# Editing a helical minibinder against oxoglutarate dehydrogenase inhibitor

How does a helical protein grip a site made of loops, where greasy side chains sit among arginines and small polar groups? That is the problem posed by this surface of the oxoglutarate dehydrogenase inhibitor from Actinomycetota. Every structure and binding effect described here is computed, not measured.

Target sequence: MSDNSAASDVQVETTSVFRADLLKEMESGANATPATGSDVTPPSGSGMLVVKRGPNAGARFLLDRETITAGRHPESDIFLDDVTVSRRHAEFRLQDGSFEVVDVGSLNGTYVNREPRNSEVLSSGDEVQIGKFRLVFIEGSKS

Starting binder, 80 residues: SRKERILRKLRRNRKKKSKFVKKYKAKAKENGLTGVAIDNLDKLAKGEIIDKEQKDNLLYDMLDLFSEEELEELLEEIEQ

Computed backbone of the complex, before any changes:
């Protein structure tokens, strides 16, 4: 009961932990040391994508802005460095408290729960596939 | 860049664009792009994609599958 000092709420640090730059450095050979457990839940009103399968399984991307870009282009907010991912592949958009993935003309398409979609409103637990990357969407906890 | 030069030539000649896409569809398969990618390449080859930006983006993504040597050979072929 004296663990108040370690109350690490879902106040995830800035997106800098999951920025494309940081993720790219992790891919280039430095393994992230995972904290014990993977119980990090995004803040209310935010979302998170967790890489389930792919070159950097376990990586997390915070969805904390109106539009978050995903693609192979180095300027993408979510940088997915594989030839199966288009330079401009998809966007994750926050509108009216809901997150939507929108394919922005990718070559290989965007899949939600194994079905190709041009766009789809996401529910917690949905799987989004972009190229060989399989990502799970987690909505921020209510409270 | 070689990709930009190739893209510029393909924009100006629909027949070369169609032949290019059909010829190199197999390259996409070899790199693990299947299903939707093949459908998009087929649509591009048939002229069914009208949006200019979408056409250019698809061609850029496809050109990214080629090595610099392959791009050089492609450029020489297109400039004939």
């Amino acid at each position: 009961m004296s663990d108040n000092s370690a109350a690490s709420d879902v106040q995830v640090e800035t997106t800098s932990v999951f920025r494309a730059d940081l993720l790219k450095e992790m891919e280039s050979g430095a393994n992230a040391t995972p904290a014990t457990g993977s119980d990090v839940t995004p803040p209310s009103g935010s979302g998170m994508l967790v890489v389930k399968r792919g070159p950097n399984a376990g990586a997390r991307f915070l969805l904390d802005r109106e539009t978050i870009t995903a693609g192979r282009h180095p300027e993408s907010d979510i940088f997915l460095d594989d030839v199966t991912v288009s330079r401009r592949h998809a966007e994750f958009r926050l509108q009216d408290g809901s997150f939507e993935v929108v394919d922005v003309g990718s070559l290989n398409g965007t899949y939600v729960n194994r079905e190709p979609r041009n766009s789809e409103v996401l529910s917690s637990g949905d799987e989004v596939q972009i190229g060989k990357f399989r990502l799970v969407f987690i909505e921020g906890s209510k409270s | 860049s070689r990709k930009e030069r190739i893209l510029r030539k393909l924009r100006r000649n629909r027949k070369k664009k169609s032949k290019f896409v059909k010829k190199y569809k197999a390259k996409a398969k070899e790199n693990g792009l299947t299903g939707v990618a093949i459908d998009n390449l087929d649509k591009l080859a048939k002229g069914e994609i009208i949006d200019k930006e979408q056409k250019d983006n698809l061609l850029y993504d496809m050109l990214d599958l080629f090595s610099e040597e392959e791009l050089e050979e492609l450029l020489e072929e297109i400039e004939q």

At the start, binder Leu33, Ala37, Leu41 and Leu58 gather around target Leu107, while acidic residues on binder helix 4 face target Arg72, Arg87 and Arg88. Each trial modifies the current lead, initially this design.

## Trial 1: K22R/Q54R

Binder Lys22, on helix 2, has no lasting target contact, and Gln54, on helix 4, grazes target Gly105. In terms of binding, K22R/Q54R is predicted to make the binder far superior to the starting design.

Arg22 stays off the target and Arg54 still only grazes Gly105, so the contacts do not explain the gain. Both edits carry forward.

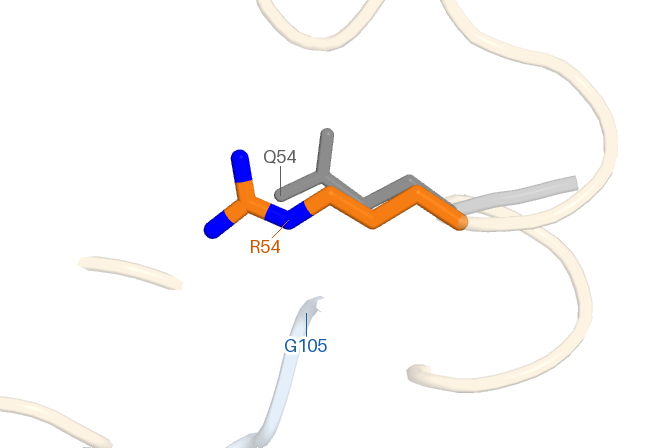
Q54R beside target Gly105, with the old side chain gray, the new one orange and the target blue. Only one of the repeated predictions is pictured each time, with dashes for its possible hydrogen bonds; only those that persist from model to model count as bonds in the text.

## Trial 2: E53P/L58S

On helix 4, binder Glu53 forms a salt bridge with target Arg88, and Leu58 rests against target Leu107. With E53P/L58S, predicted affinity falls sharply.

The variant has no reliable bound pose. Proline removes the charge and may disturb the helix, while serine offers little hydrophobic surface; either could be responsible.

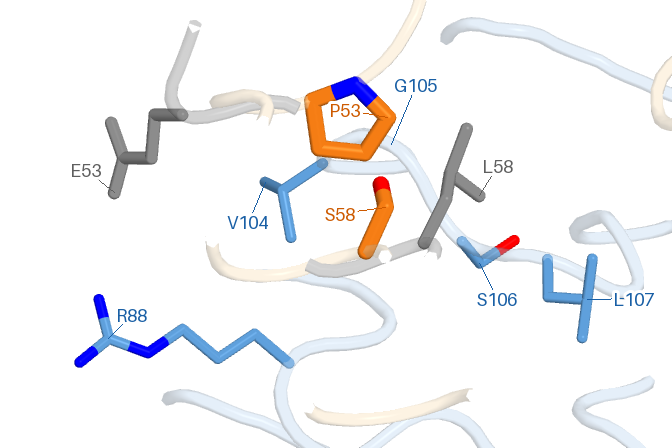
E53P/L58S laid onto the earlier pose, near target Arg88 and Leu107.

## Trial 3: R54Q/L58I

Binder Arg54, which brushes target Gly105, reverts to glutamine, and Leu58, against target Leu107, becomes isoleucine. Versus the current lead, this variant is probably a much weaker binder.

Both contacts persist, leaving no obvious cause. The reversion may undo the earlier gain, or isoleucine, which branches near the backbone, may suit the helix less well.

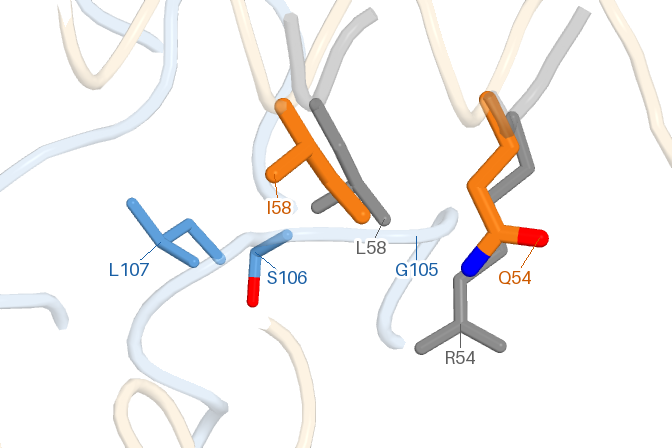
R54Q/L58I beside target Gly105, Ser106 and Leu107.

## Trial 4: L58V/M62K

Binder Leu58 presses on target Leu107, which Met62, a turn along helix 4, only just reaches. L58V/M62K presumably leaves binding far inferior to that of the current lead.

No dependable pose emerges. Shortening one hydrophobic side chain and placing a charge nearby plausibly spoils the environment around Leu107.

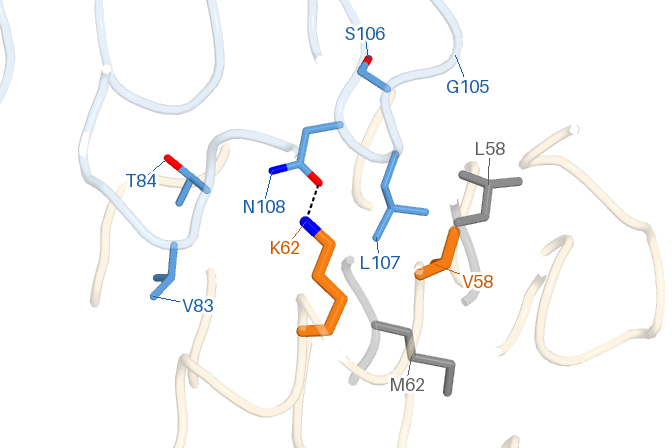
L58V/M62K with target Val83, Thr84 and the Gly105 to Asn108 stretch.

## Trial 5: L58K/L65D

Binder Leu58 and Leu65 lie against target Leu107 and Val83, respectively. When both become charged, computed affinity drops steeply.

The binder's placement becomes uncertain. Burying charges against nonpolar side chains costs hydration without supplying a partner, which could hurt at either position.

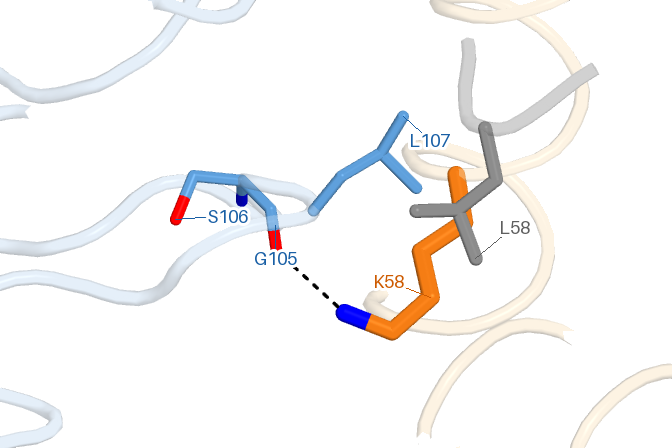
L58K near target Gly105, Ser106 and Leu107.

## Trial 6: N40D/D64G

Binder Asn40, on helix 3, hydrogen-bonds to the backbone of target Ser106 and Leu107. Binder Asp64, on helix 4, forms salt bridges with target Arg72 and Arg87. Against the current lead, N40D/D64G is expected to bind far more weakly.

The complex cannot be placed with confidence. Glycine gives up the salt bridges and may loosen the helix, while aspartate lacks asparagine's side-chain hydrogen-bond donor.

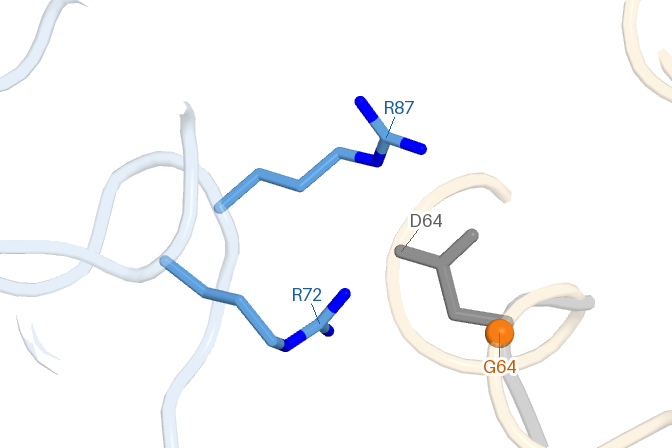
D64G laid onto the earlier pose, beside target Arg72 and Arg87.

## Trial 7: T34W/R54T

In the current lead, loop residue Thr34 hydrogen-bonds with target Asn108, and binder Arg54 skims target Gly105. For binding, T34W/R54T presumably makes the design far inferior.

No trustworthy pose results. Tryptophan lacks threonine's hydroxyl and may crowd the loop, although losing Arg54 could also matter.

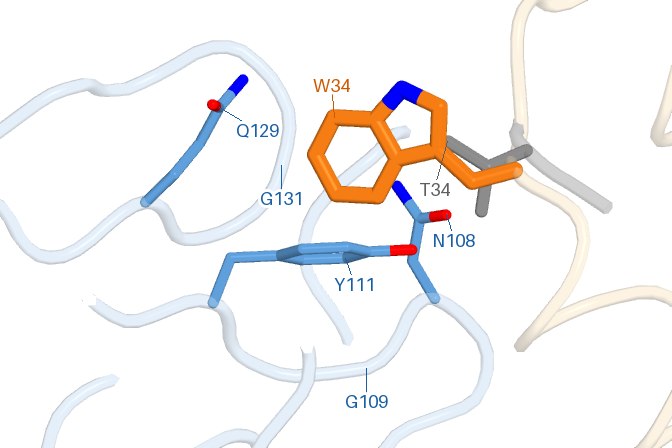
T34W near target Asn108, Gly109 and Tyr111.

## Trial 8: R12K/L58I

Binder Arg12, on helix 1, makes no sustained target contact, whereas Leu58 meets target Leu107. Under R12K/L58I, predicted affinity falls.

Lys12 remains off the interface, and Ile58 now only skims Leu107, suggesting a poorer fit. The loss is milder than with R54Q/L58I, hinting that Arg54 helps, though neither trial isolates an edit.

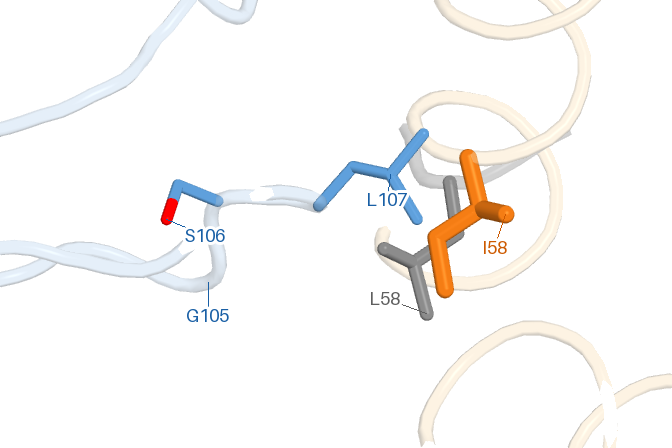
L58I beside target Gly105, Ser106 and Leu107.

## Trial 9: D61E/L65E

Binder Asp61, on helix 4, pairs with target Arg72, hydrogen-bonds to Ser86 and the Arg87 backbone, and touches Leu107. Binder Leu65 covers target Val83. Compared with the current lead, D61E/L65E is probably much the weaker binder.

Its bound arrangement is unresolved. Glu61 keeps the charge but may overshoot the hydrogen-bond partners, while Glu65 puts a carboxylate where a hydrophobic contact was.

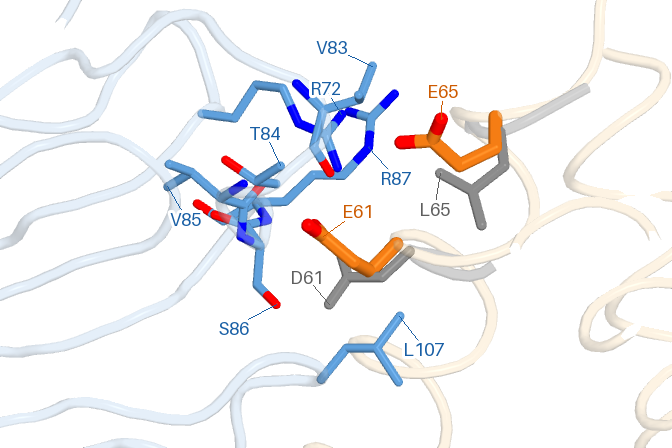
D61E/L65E laid onto the earlier pose, near target Arg72, Val83, Ser86 and Arg87.

## Trial 10: L41A/D56E

Binder Leu41, on helix 3, leans on target Leu107; Asp56, on helix 4, has no regular target partner. L41A/D56E is predicted to make binding inferior to that of the current lead.

Neither new residue holds a contact, and binder Leu33 also leaves Leu107. Binder Tyr24 and Met62 now pack against that leucine, and Ala37 against target Asn108, but this rearrangement apparently does not compensate.

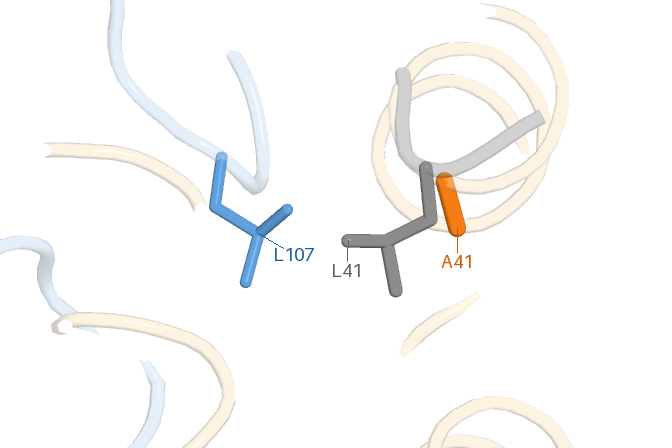
L41A beside target Leu107.

## Trial 11: V36H/D61L

Binder Val36, on helix 3, touches target Asn108, and Asp61 ties together target Arg72, Ser86 and Arg87. With V36H/D61L, modelled affinity falls a long way.

No convincing pose appears. Leucine cannot reproduce aspartate's salt bridge or side-chain hydrogen bonds, a likely cause, though histidine may contribute.

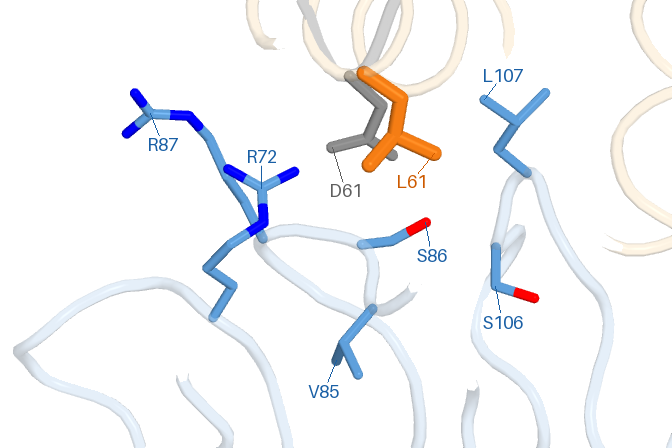
D61L laid onto the earlier pose, near target Arg72, Ser86 and Arg87.

## Trial 12: L41F/Y60F

Binder Leu41 contacts target Leu107, and Tyr60, on helix 4, lies against target Arg87. Versus the current lead, L41F/Y60F is predicted to be a far weaker binder.

Both phenylalanines keep those partners, but binder Leu33 loses Leu107. The ring at 41 may displace its neighbours; an effect of the missing tyrosine hydroxyl cannot be excluded.

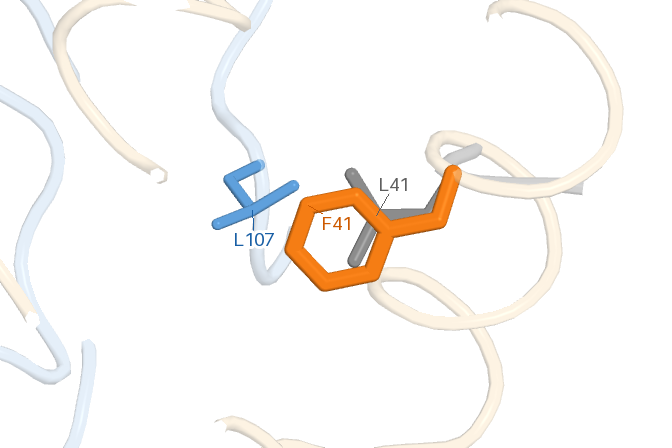
L41F beside target Leu107, with the old binder laid onto the new pose.

## Trial 13: V36Y/N40M

Binder Val36 sits against target Asn108, and Asn40 hydrogen-bonds to the target backbone at Ser106 and Leu107. In terms of binding, V36Y/N40M presumably makes the design superior to the current lead.

Tyr36 spreads across target Leu107, Asn108, Gly109 and Pro116, and Met40 settles against Leu107. Broader packing seems to outweigh losing both the Asn40 hydrogen bonds and the backbone hydrogen bond between binder Ala37 and Leu107. The edits carry forward together, their separate contributions unknown.

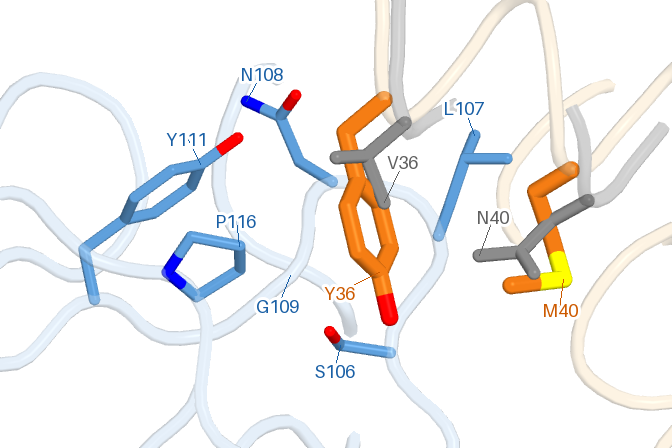
V36Y/N40M with target Leu107, Asn108, Gly109 and Pro116.

## Trial 14: L41A/D56E

This pair recurs with Tyr36 and Met40 in place. Binder Leu41 still meets target Leu107, and Asp56 still lacks a target partner. Once they are replaced, computed affinity falls sharply.

Ala41 and Glu56 make no lasting contact. Binder Tyr24 and Met62 again pick up Leu107, but Leu33 now loses both Leu107 and Asn108. The remodelled helix 3 apparently does not make Leu41 dispensable.

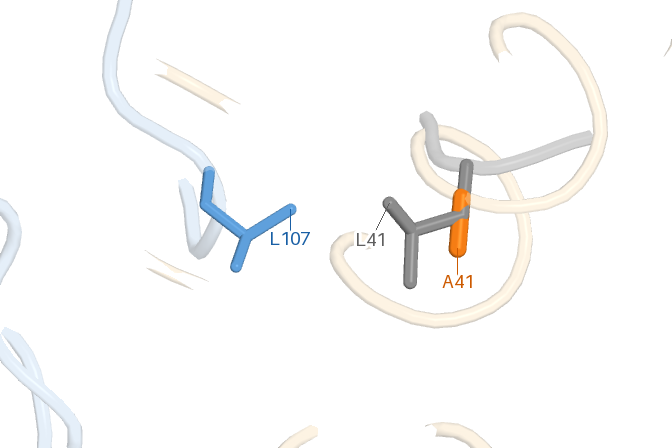
L41A next to target Leu107.

## Trial 15: L7V/I78V

Binder Leu7, on helix 1, and Ile78, on helix 5, both lack steady target contacts. Relative to the current lead, L7V/I78V is probably the weaker binder.

Neither valine engages the target, yet binder Leu33 loses target Asn108. The contacts offer no direct explanation; altered packing within the binder is one possibility.

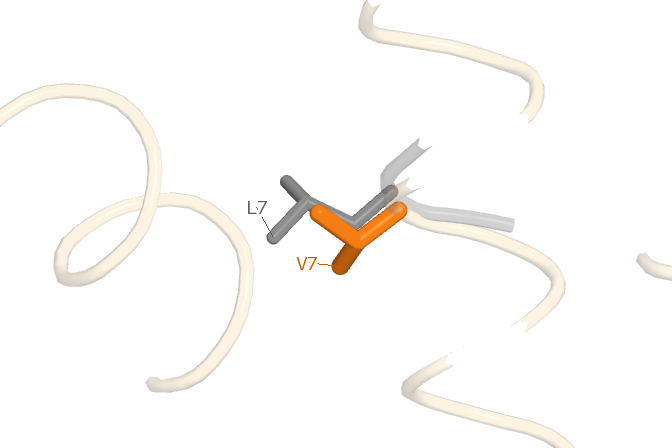
L7V, with no target residue close enough to draw.

## Trial 16: L41M/L58Y

Binder Leu41 and Leu58 both bear on target Leu107. L41M/L58Y is expected to leave binding inferior to that of the current lead.

Tyr58 reaches target Ser106 as well as Leu107, but Met41 only grazes Leu107 and binder Met40 loses it. The larger ring may gain its contact at its neighbours' expense.

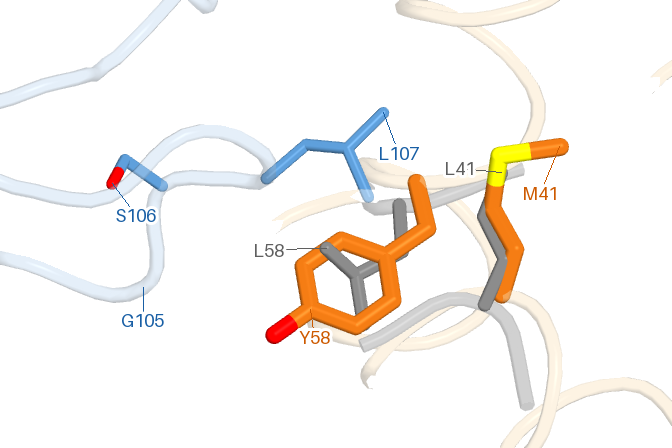
L41M/L58Y near target Gly105, Ser106 and Leu107.

## The final design

The best design is that of trial 13, K22R/V36Y/N40M/Q54R. It has a confidently modelled interface and is predicted to bind far better than the start.

Final sequence: SRKERILRKLRRNRKKKSKFVRKYKAKAKENGLTGYAIDMLDKLAKGEIIDKERKDNLLYDMLDLFSEEELEELLEEIEQ

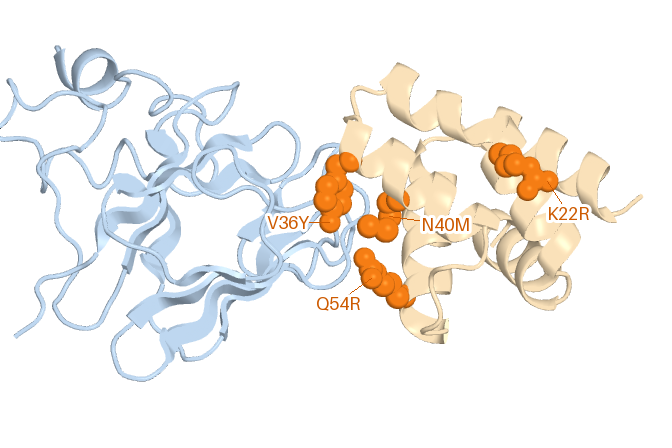
The final complex, with the target pale blue, the binder pale orange and side chains that differ from the start as orange spheres.

## What this target wants

The predictions favor a fitted hydrophobic pocket around target Leu107, built from binder Leu33, Tyr36, Ala37, Met40, Leu41 and Leu58. Shape appears to matter, since every variant replacing leucine at 41 or 58 fares worse. Tyrosine at 36 together with methionine at 40 is favored even at the cost of hydrogen bonds.

Around that pocket, the predictions favor acids facing the target's arginines: binder Glu53 for Arg88, Asp64 for Arg72 and Arg87, and a short Asp61 for Arg72, Ser86 and the Arg87 backbone. Binder Thr34 supplies hydrogen bonds to target Asn108, Tyr60 an aromatic surface for Arg87, and Leu65 a nonpolar partner for Val83. The binder's Arg22 and Arg54 are favored as a pair, for unclear reasons.

Because all edits come in pairs, single-position rules remain inferences. The predictions argue against charges at the hydrophobic contacts, removal of the interface acids, proline or glycine in helix 4, and the assumption that residues away from the target can be trimmed freely.